How does an antibody hold a surface crowded with carboxylates? Acidic side chains need charged or hydrogen-bonding partners to repay the water they lose, while the hydrophobic patch beside them needs close packing. That is the problem posed by this site on dynein light chain from Echinostomatoidea.

Target: MDETSAVVQGCTMSDEMLEDAVFTAAEAMEKFEQNRDVATYIKREFDRKHSETWHCIVGRDYGSFISHEAEHFVDFKSGDRAVLLYRTC

Starting antibody Fv: VH: QVQLVQSGAEVKKPGSSVKVSCKASGGSSGTLGDSWVRQAPGQGLEWMGGIRRLLGLRNYAQKFQGRVTITADESTSTAYMELSSLRSEDTAVYYCARRYYYYLHNRRGAVWGQGTMVTVSS VL: QSVLTQPPSVSGAPGQRVTISCTGGNSKNEKWEPVHWYQQLPGAAPKLLIYGYNPDNSGVPDRFSGSQSGTSASLAITGLQADDEADYYCQSGDRKTKDPFFGGGTQLTVL

Here is the predicted structure of the unmutated complex.
């Protein structure tokens, strides 16, 4: 049974990288309550697995517009929280 | 470990349809997607279509567009592939394959069903 | 559509090293999705051998390894054994649609 519930809003990354993002976010949200801690966990895991430098925003109500490396961007909802994750040089 | 069990072999007439099932059992790994792949006698693997679970998308190879329908019943962990307007060249072994994410080990895998022989003859 | 080219056959003697190549069709300077390798023993369903995204090859004998660079991927088998005699398929994904596609397969014969 799949326990992860995610709605992808925008994505340029590979399926495998998207899967990492969604499952890492699910793990982070199980471990931490504060959005900052969730974002920190996701960012650090992605820096480790996919090379620096990643940036992550977690929240419920925000606007965003960012520049990112090609194929290194995802924006998704996990439950009632939005996760923005992207890489820059 | 996850196992995929497919429905049994079928003999079909040209112009008919076949629906093959693929049931997952064992394990609790996260499911990432399903693919259907066929192999005609003595030939290689040919992707027909699949489901990308995180995006909720069903994609089909252009060759099969309009003839193949892939569905899933999450309550029974069963995927289905239906191929219509069968021809003799559709004679093949039909495989389901499922990709998994091993949550605590940060690893991925894929498991294949045993295959379903579909023979189309007049 | 995208094409992966494999040699139709390769052979080696027991104990030797063989490689099976997998090259992208007419791609030039294009990055492609991770390449996976499947082993199909005679009369059996394909079985995952190398998952291109995994950081390691846990659960696979060390003598199997995959590599990928540019438009080329390779499966290496060292210490060749009779039981390695099988068909080997590479598989990648379309950059745009992410649809998987397979190479034509390589028949490995152990002499």
């Amino acid at each position: 049974m799949d326990e992860t519930s995610a709605v992808v809003q925008g994505c340029t990354m590979s399926d495998e990288m998207l899967e990492d993002a969604v499952f890492t976010a699910a793990e982070a949200m199980e471990k931490f309550e504060q959005n900052r801690d969730v974002a920190t966990y996701i960012k650090r895991e992605f820096d480790r697995k996919h090379s620096e430098t990643w940036h992550c925003i977690v929240g419920r109500d925000y606007g965003s517009f960012i520049s990112h490396e090609a194929e290194h961007f995802v924006d998704f909802k996990s439950g009632d929280r939005a996760v923005l994750l992207y890489r820059t040089c | 470990q996850v196992q995929l069990v497919q429905s049994g072999a079928e003999v079909k007439k040209p112009g008919s349809s076949v629906k093959v099932s693929c049931k997952a059992s064992g394990g609790s790994s996260g499911t990432l997607g399903d693919s259907w792949v066929r192999q005609a006698p003595g030939q290689g693997l040919e992707w027909m279509g699949g489901i990308r679970r995180l995006l909720g998308l069903r994609n089909y190879a252009q060759k099969f567009q309009g003839r193949v329908t892939i569905t899933a019943d999450e309550s029974t962990s069963t995927a289905y592939m239906e191929l219509s307007s069968l021809r003799s060249e559709d004679t093949a072994v039909y495989y389901c394959a499922r990709r998994y994410y091993y949550y605590l080990h940060n690893r991925r895998g894929a498991v294949w069903g045993q295959g379903t022989m579909v023979t189309v003859s007049s | 559509q995208s094409v992966l080219t494999q040699p139709p056959s390769v052979s080696g003697a027991p104990g030797q090293r063989v490689t099976i190549s997998c090259t992208g069709g007419n791609s030039k300077n294009e990055k492609w999705e991770p390449v996976h390798w499947y082993q199909q023993l005679p009369g059996a369903a394909p079985k995952l051998l190398i998952y291109g995204y995994n950081p390691d090859n846990s659960g696979v004998p060390d003598r199997f390894s995959g590599s990928q660079s540019g438009t080329s991927a390779s499966l290496a088998i060292t210490g060749l054994q009779a039981d390695d005699e099988a068909d080997y398929y590479c598989q990648s994904g379309d950059r745009k649609t992410k649809d998987p596609f397979f190479g034509g397969g390589t028949q490995l014969t152990v002499l």

All structures and binding changes here come from computation, with nothing measured at the bench. Numbering runs sequentially along each chain. Antibody residues are marked HC (heavy chain) or LC (light chain), and unmarked residues are the target's. Each mutant is compared with the parent sequence, the best design so far.

What does HC Y101W + HC N106R + LC Y53G do? HC Tyr101 contacts Asp20 and Phe23, HC Asn106 hydrogen-bonds to Lys49, and LC Tyr53 touches Glu16, Asp20 and His50.

Result: The mutant is predicted to be harmless, with no gain, so the parent sequence stays. In a shifted pose, the tryptophan covers Thr4, Val22 and Phe23, and the arginine pairs with Glu27 and Glu30, perhaps offsetting the lost LC Tyr53 contacts.

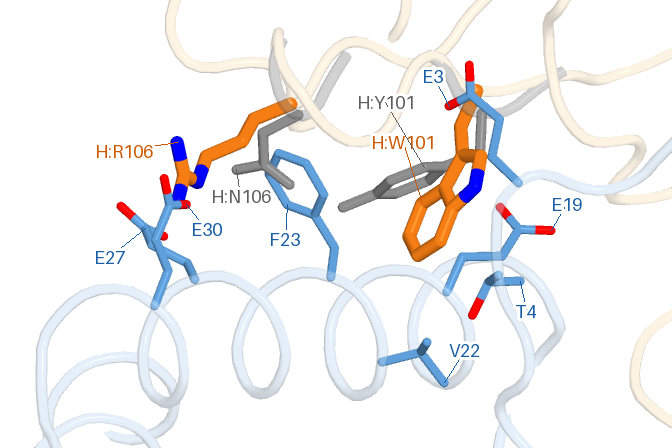
HC Y101W + HC N106R near Phe23, Glu27 and Glu30, with the old binder laid onto the new pose (old side chains gray, new orange, target blue). The close-ups each come from a single predicted structure, whose polar contacts are dashed; the text counts only contacts that most of the models share.

How about HC Y103E + HC R108L + LC Y53S? HC Tyr103 rests on Phe23 and Glu27, while HC Arg108 and LC Tyr53 both engage Glu16 and Asp20, the arginine also reaching Glu19.

Result: These edits are predicted to be very harmful, and no reliable pose emerges. Adding an acid while removing a base probably clashes with this negative surface.

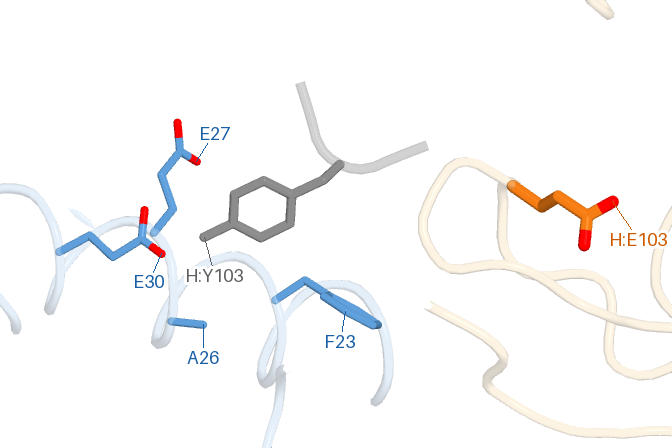
HC Y103E near Phe23, Glu27 and Glu30, overlaid on the parent's pose.

What follows from HC L54F + HC N106Y + LC P34N? HC Leu54 lies against Leu18, Glu19 and Val22, HC Asn106 bonds to Lys49, and LC Pro34 grazes Glu16.

Result: The change is predicted to be harmless but no improvement. The phenylalanine adds Phe23, the tyrosine meets Glu27 and Lys31, and the asparagine bonds to Glu16. The pose shifts, however, and HC Leu32 leaves Phe23, so gains and losses may cancel.

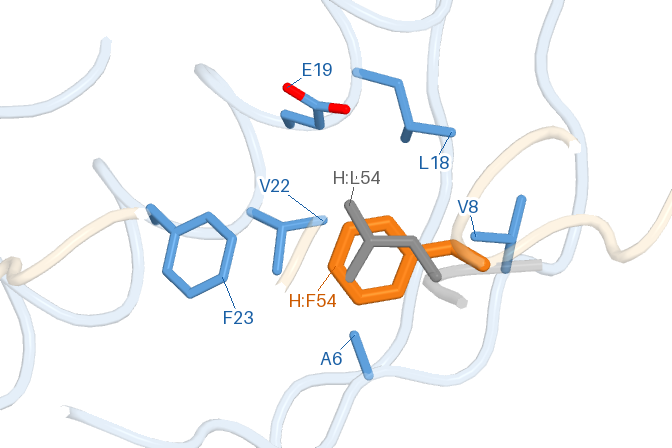
HC L54F among Leu18, Val22 and Phe23.

And HC G30Y + HC R99N + LC K98A? HC Gly30 brushes Asp2, HC Arg99 forms a salt bridge with Glu19, and LC Lys98 leans on Asp15.

Result: This combination is predicted to be severely harmful, leaving the pose uncertain. Removing two positive charges beside target acids is a plausible cause.

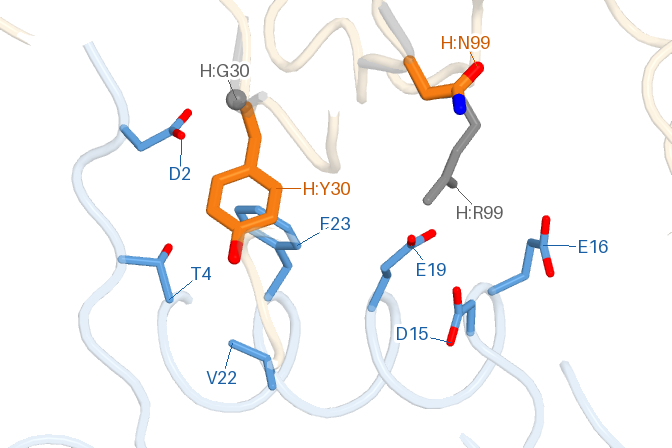
HC G30Y + HC R99N near Asp2 and Glu19, overlaid on the parent's pose.

How does HC R99N + HC Y101K + LC K98V fare? The original residues contact Glu19, Asp20 with Phe23, and Asp15, respectively.

Result: Again the mutant is predicted to be very harmful, with no dependable pose. Both R99N mutants implicate the Glu19 salt bridge, though both also lose LC Lys98.

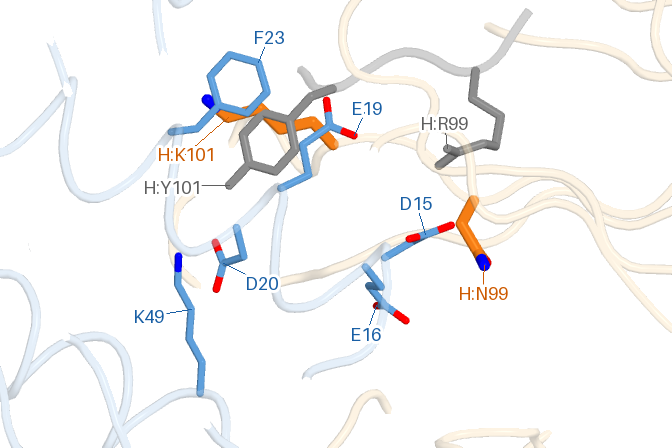
HC Y101K + HC R99N near Glu19, Asp20 and Phe23.

What happens with HC R99K + HC Y103K + HC R108S? In this third heavy-chain loop, both arginines pair with Glu19, HC Arg108 also holds Glu16 and Asp20, and HC Tyr103 touches Phe23 and Glu27.

Result: The trio is predicted to be strongly helpful and becomes the parent sequence. HC Lys99 pairs with and packs against Glu19, HC Lys103 reaches Glu30, and HC Ser108 hydrogen-bonds to Glu19. LC Pro34 and LC His36 now engage Glu16, possibly because serine leaves room. No edit can be credited alone.

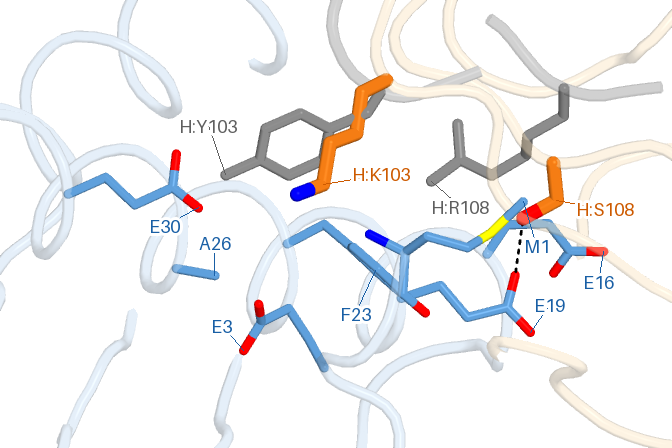
HC Y103K + HC R108S near Glu16, Glu19 and Glu30.

What does LC N29G + LC Y53G + LC K98R bring? LC Asn29 has no lasting contact, LC Tyr53 spans Glu16, Met17, Asp20 and His50, and LC Lys98 touches Asp15.

Result: It is predicted to be harmful. The arginine binds Asp15 and the Met13 backbone, but glycine replaces none of the tyrosine's contacts. That loss, tolerated in the first mutant's shifted pose, may go uncompensated here.

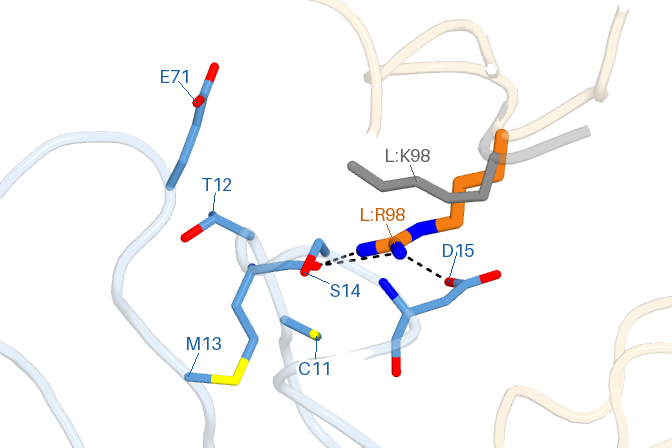
LC K98R beside Met13 and Asp15.

What of LC H36Y + LC Y53N + LC R95N? LC His36 bonds to Glu16, LC Tyr53 bonds to Asp20 and His50, and LC Arg95 pairs with Glu71.

Result: The set is predicted to be highly harmful. The new tyrosine keeps Glu16, but neither asparagine holds the target, which likely explains the drop.

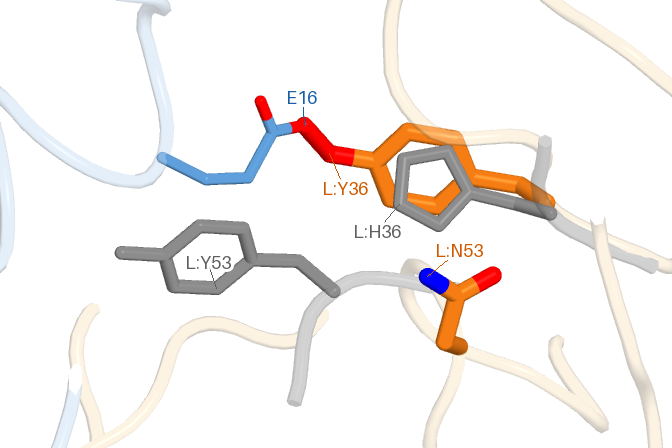
LC Y53N + LC H36Y with Glu16, the old binder laid onto the new pose.

Where does HC L54I + LC Y53H + LC K98Q lead? HC Leu54 covers Leu18, Glu19 and Val22, LC Tyr53 sits by Asp20 and His50, and LC Lys98 meets Asp15.

Result: The edits are predicted to be very harmful. Glutamine contacts Ser14 and Asp15, but isoleucine loses Val22 and histidine finds no stable partner. A smaller ring apparently cannot stand in for tyrosine.

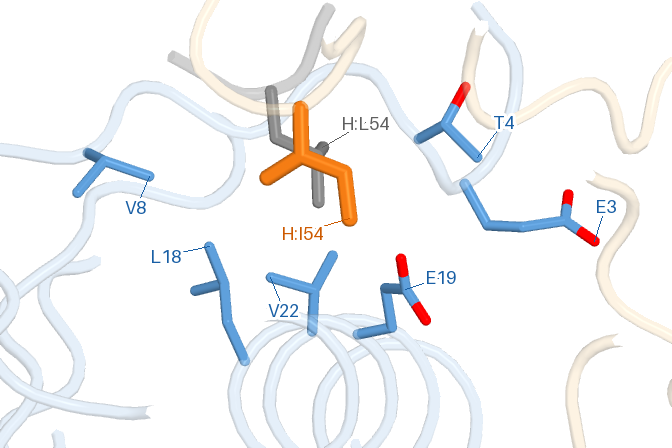
HC L54I near Leu18, Glu19 and Val22.

How about HC Y101W + HC S108K + LC E33H? HC Tyr101 rests on Phe23, HC Ser108 bonds to Glu19, and LC Glu33 touches Ser14 near the like-charged Glu16 and Glu71.

Result: This mutant is predicted to be harmful. Tryptophan keeps Phe23, lysine pairs with Glu16 and Glu19, and histidine bonds to Glu71. Yet HC Lys99 loses its packing on Glu19, and LC His36 and LC Tyr53 lose theirs on Glu16, suggesting that better charge matching costs fit.

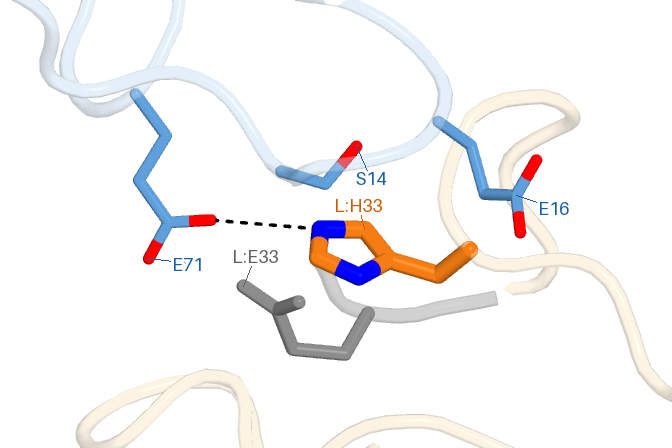
LC E33H with Ser14, Glu16 and Glu71.

What comes of HC G30I + LC P34S + LC R95I? HC Gly30 skims Thr4, LC Pro34 lies on Ser14 and Glu16, and LC Arg95 pairs with Glu71.

Result: The combination is predicted to be harmful. HC Ile30 reaches Glu3 and Phe23, LC Ser34 bonds to Glu16, and LC Ile95 covers Met13, Ser14 and Glu71. The accompanying pose shift may be the price, undoing HC Lys99's packing on Glu19 and LC His36's bond to Glu16.

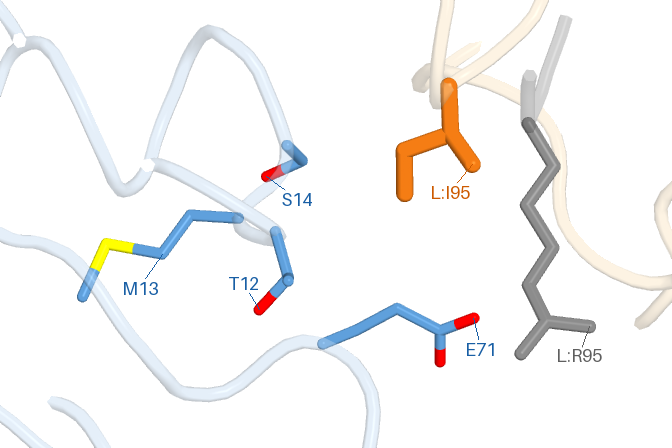
LC R95I near Met13, Ser14 and Glu71.

And HC K99H + LC E33A + LC P34H? HC Lys99 pairs with Glu19, while both LC residues touch Ser14 and lie near Glu16.

Result: These edits are predicted to be severely harmful. Both LC positions lose Ser14, and HC His99, probably uncharged, offers Glu19 only a hydrogen bond. As with R99N, the missing positive charge is a likely culprit.

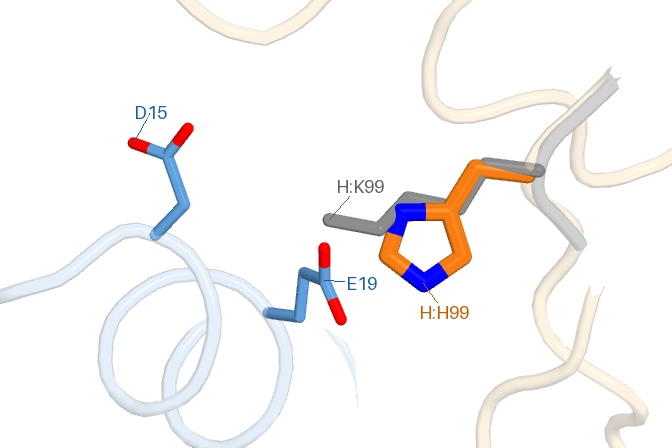
HC K99H near Asp15 and Glu19.

What does HC G56R + HC N106R + LC R95V do? HC Gly56 makes no regular contact, HC Asn106 barely reaches Lys49, and LC Arg95 pairs with Glu71.

Result: The mutant is predicted to be helpful and takes over as the parent sequence. HC Arg56 bonds to the Ala6 backbone, and HC Arg106 pairs with Glu27 despite nearby Lys31. Together they may outweigh the salt bridge lost as valine merely grazes Glu71.

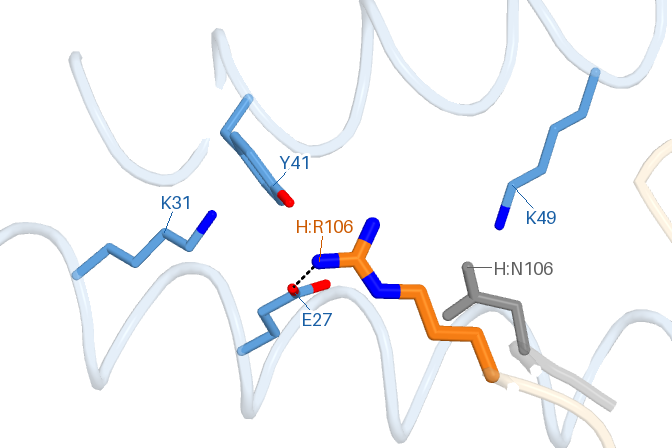
HC N106R near Glu27 and Lys31.

How does HC Y101V + LC E33Y + LC H36Y fare? The existing residues contact Phe23, Ser14 and Glu16, respectively.

Result: It is predicted to be very harmful, yielding no trustworthy pose. Valine may be too short to cover Phe23, or the two tyrosines may crowd the Glu16 region.

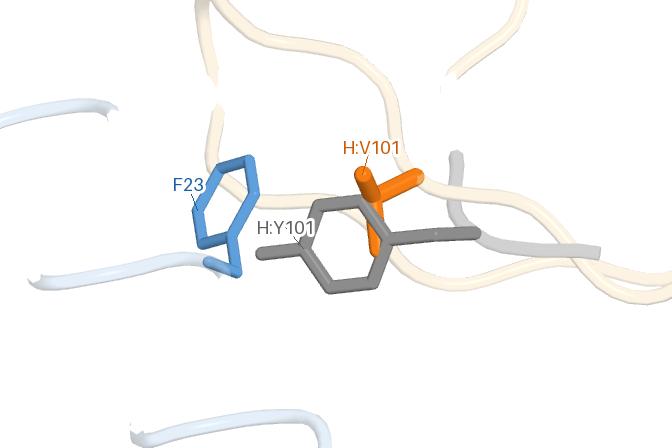
HC Y101V beside Phe23.

What about HC R56L + LC Y51F + LC P55M? HC Arg56 bonds to the Ala6 backbone, framework residue LC Tyr51 rests on Glu16, and LC Pro55 has no persistent contact.

Result: The change is predicted to be harmful. Phenylalanine keeps Glu16 and methionine finds no partner. Leucine cannot make the Ala6 bond, which may matter, and HC Leu54 slips off Thr4.

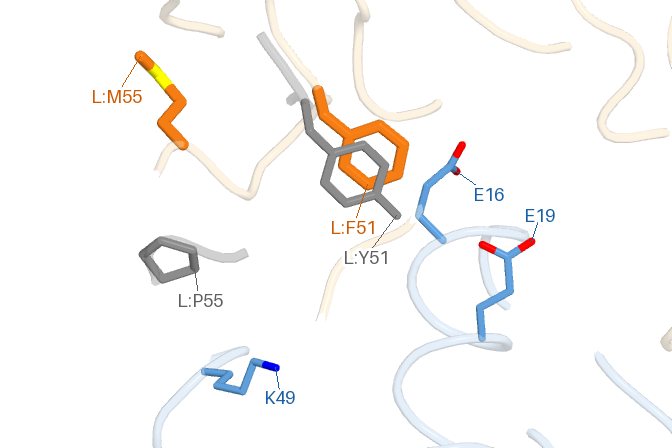
LC Y51F + LC P55M with Glu16, Glu19 and Lys49.

The best design carries HC G56R + HC R99K + HC Y103K + HC N106R + HC R108S + LC R95V. It has a confidently modelled interface and is predicted to bind far better than the start.

Final sequence: VH: QVQLVQSGAEVKKPGSSVKVSCKASGGSSGTLGDSWVRQAPGQGLEWMGGIRRLLRLRNYAQKFQGRVTITADESTSTAYMELSSLRSEDTAVYYCARKYYYKLHRRSGAVWGQGTMVTVSS VL: QSVLTQPPSVSGAPGQRVTISCTGGNSKNEKWEPVHWYQQLPGAAPKLLIYGYNPDNSGVPDRFSGSQSGTSASLAITGLQADDEADYYCQSGDVKTKDPFFGGGTQLTVL

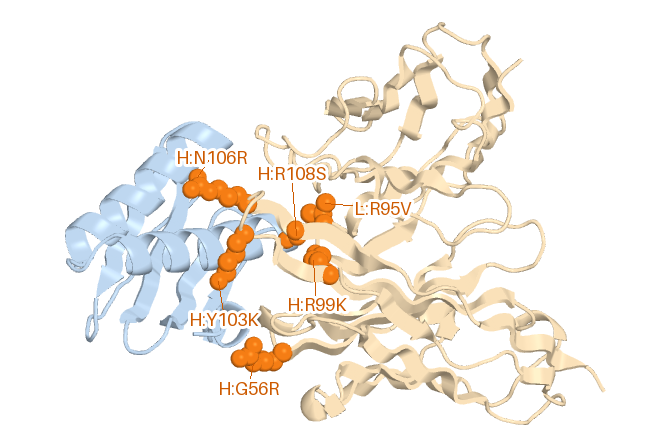
The final complex, target pale blue and antibody pale orange, with side chains that differ from the start as orange spheres.

What, then, does this target want? The predictions favor well-placed positive charge: lysine at HC 99 for Glu19, arginines at HC 52 and HC 106 for Asp15 and Glu27, and lysine at HC 103, which pairs with Glu3 in the final model. They also favor arginine at HC 56 for the Ala6 backbone and a small polar residue at HC 108.

The hydrophobic patch of Val8, Leu18, Val22 and Phe23 suits leucines at HC 32, 54 and 55 and an aromatic ring at HC 101. Around Glu16, Asp20 and His50, the preference is for LC His36 and LC Tyr53.

The predictions discourage neutralizing HC 99, putting an acid at HC 103, shrinking LC Tyr53, and adding contacts that disturb the packing on Glu16 and Glu19. Because every mutant combines edits, each single-position preference remains an inference.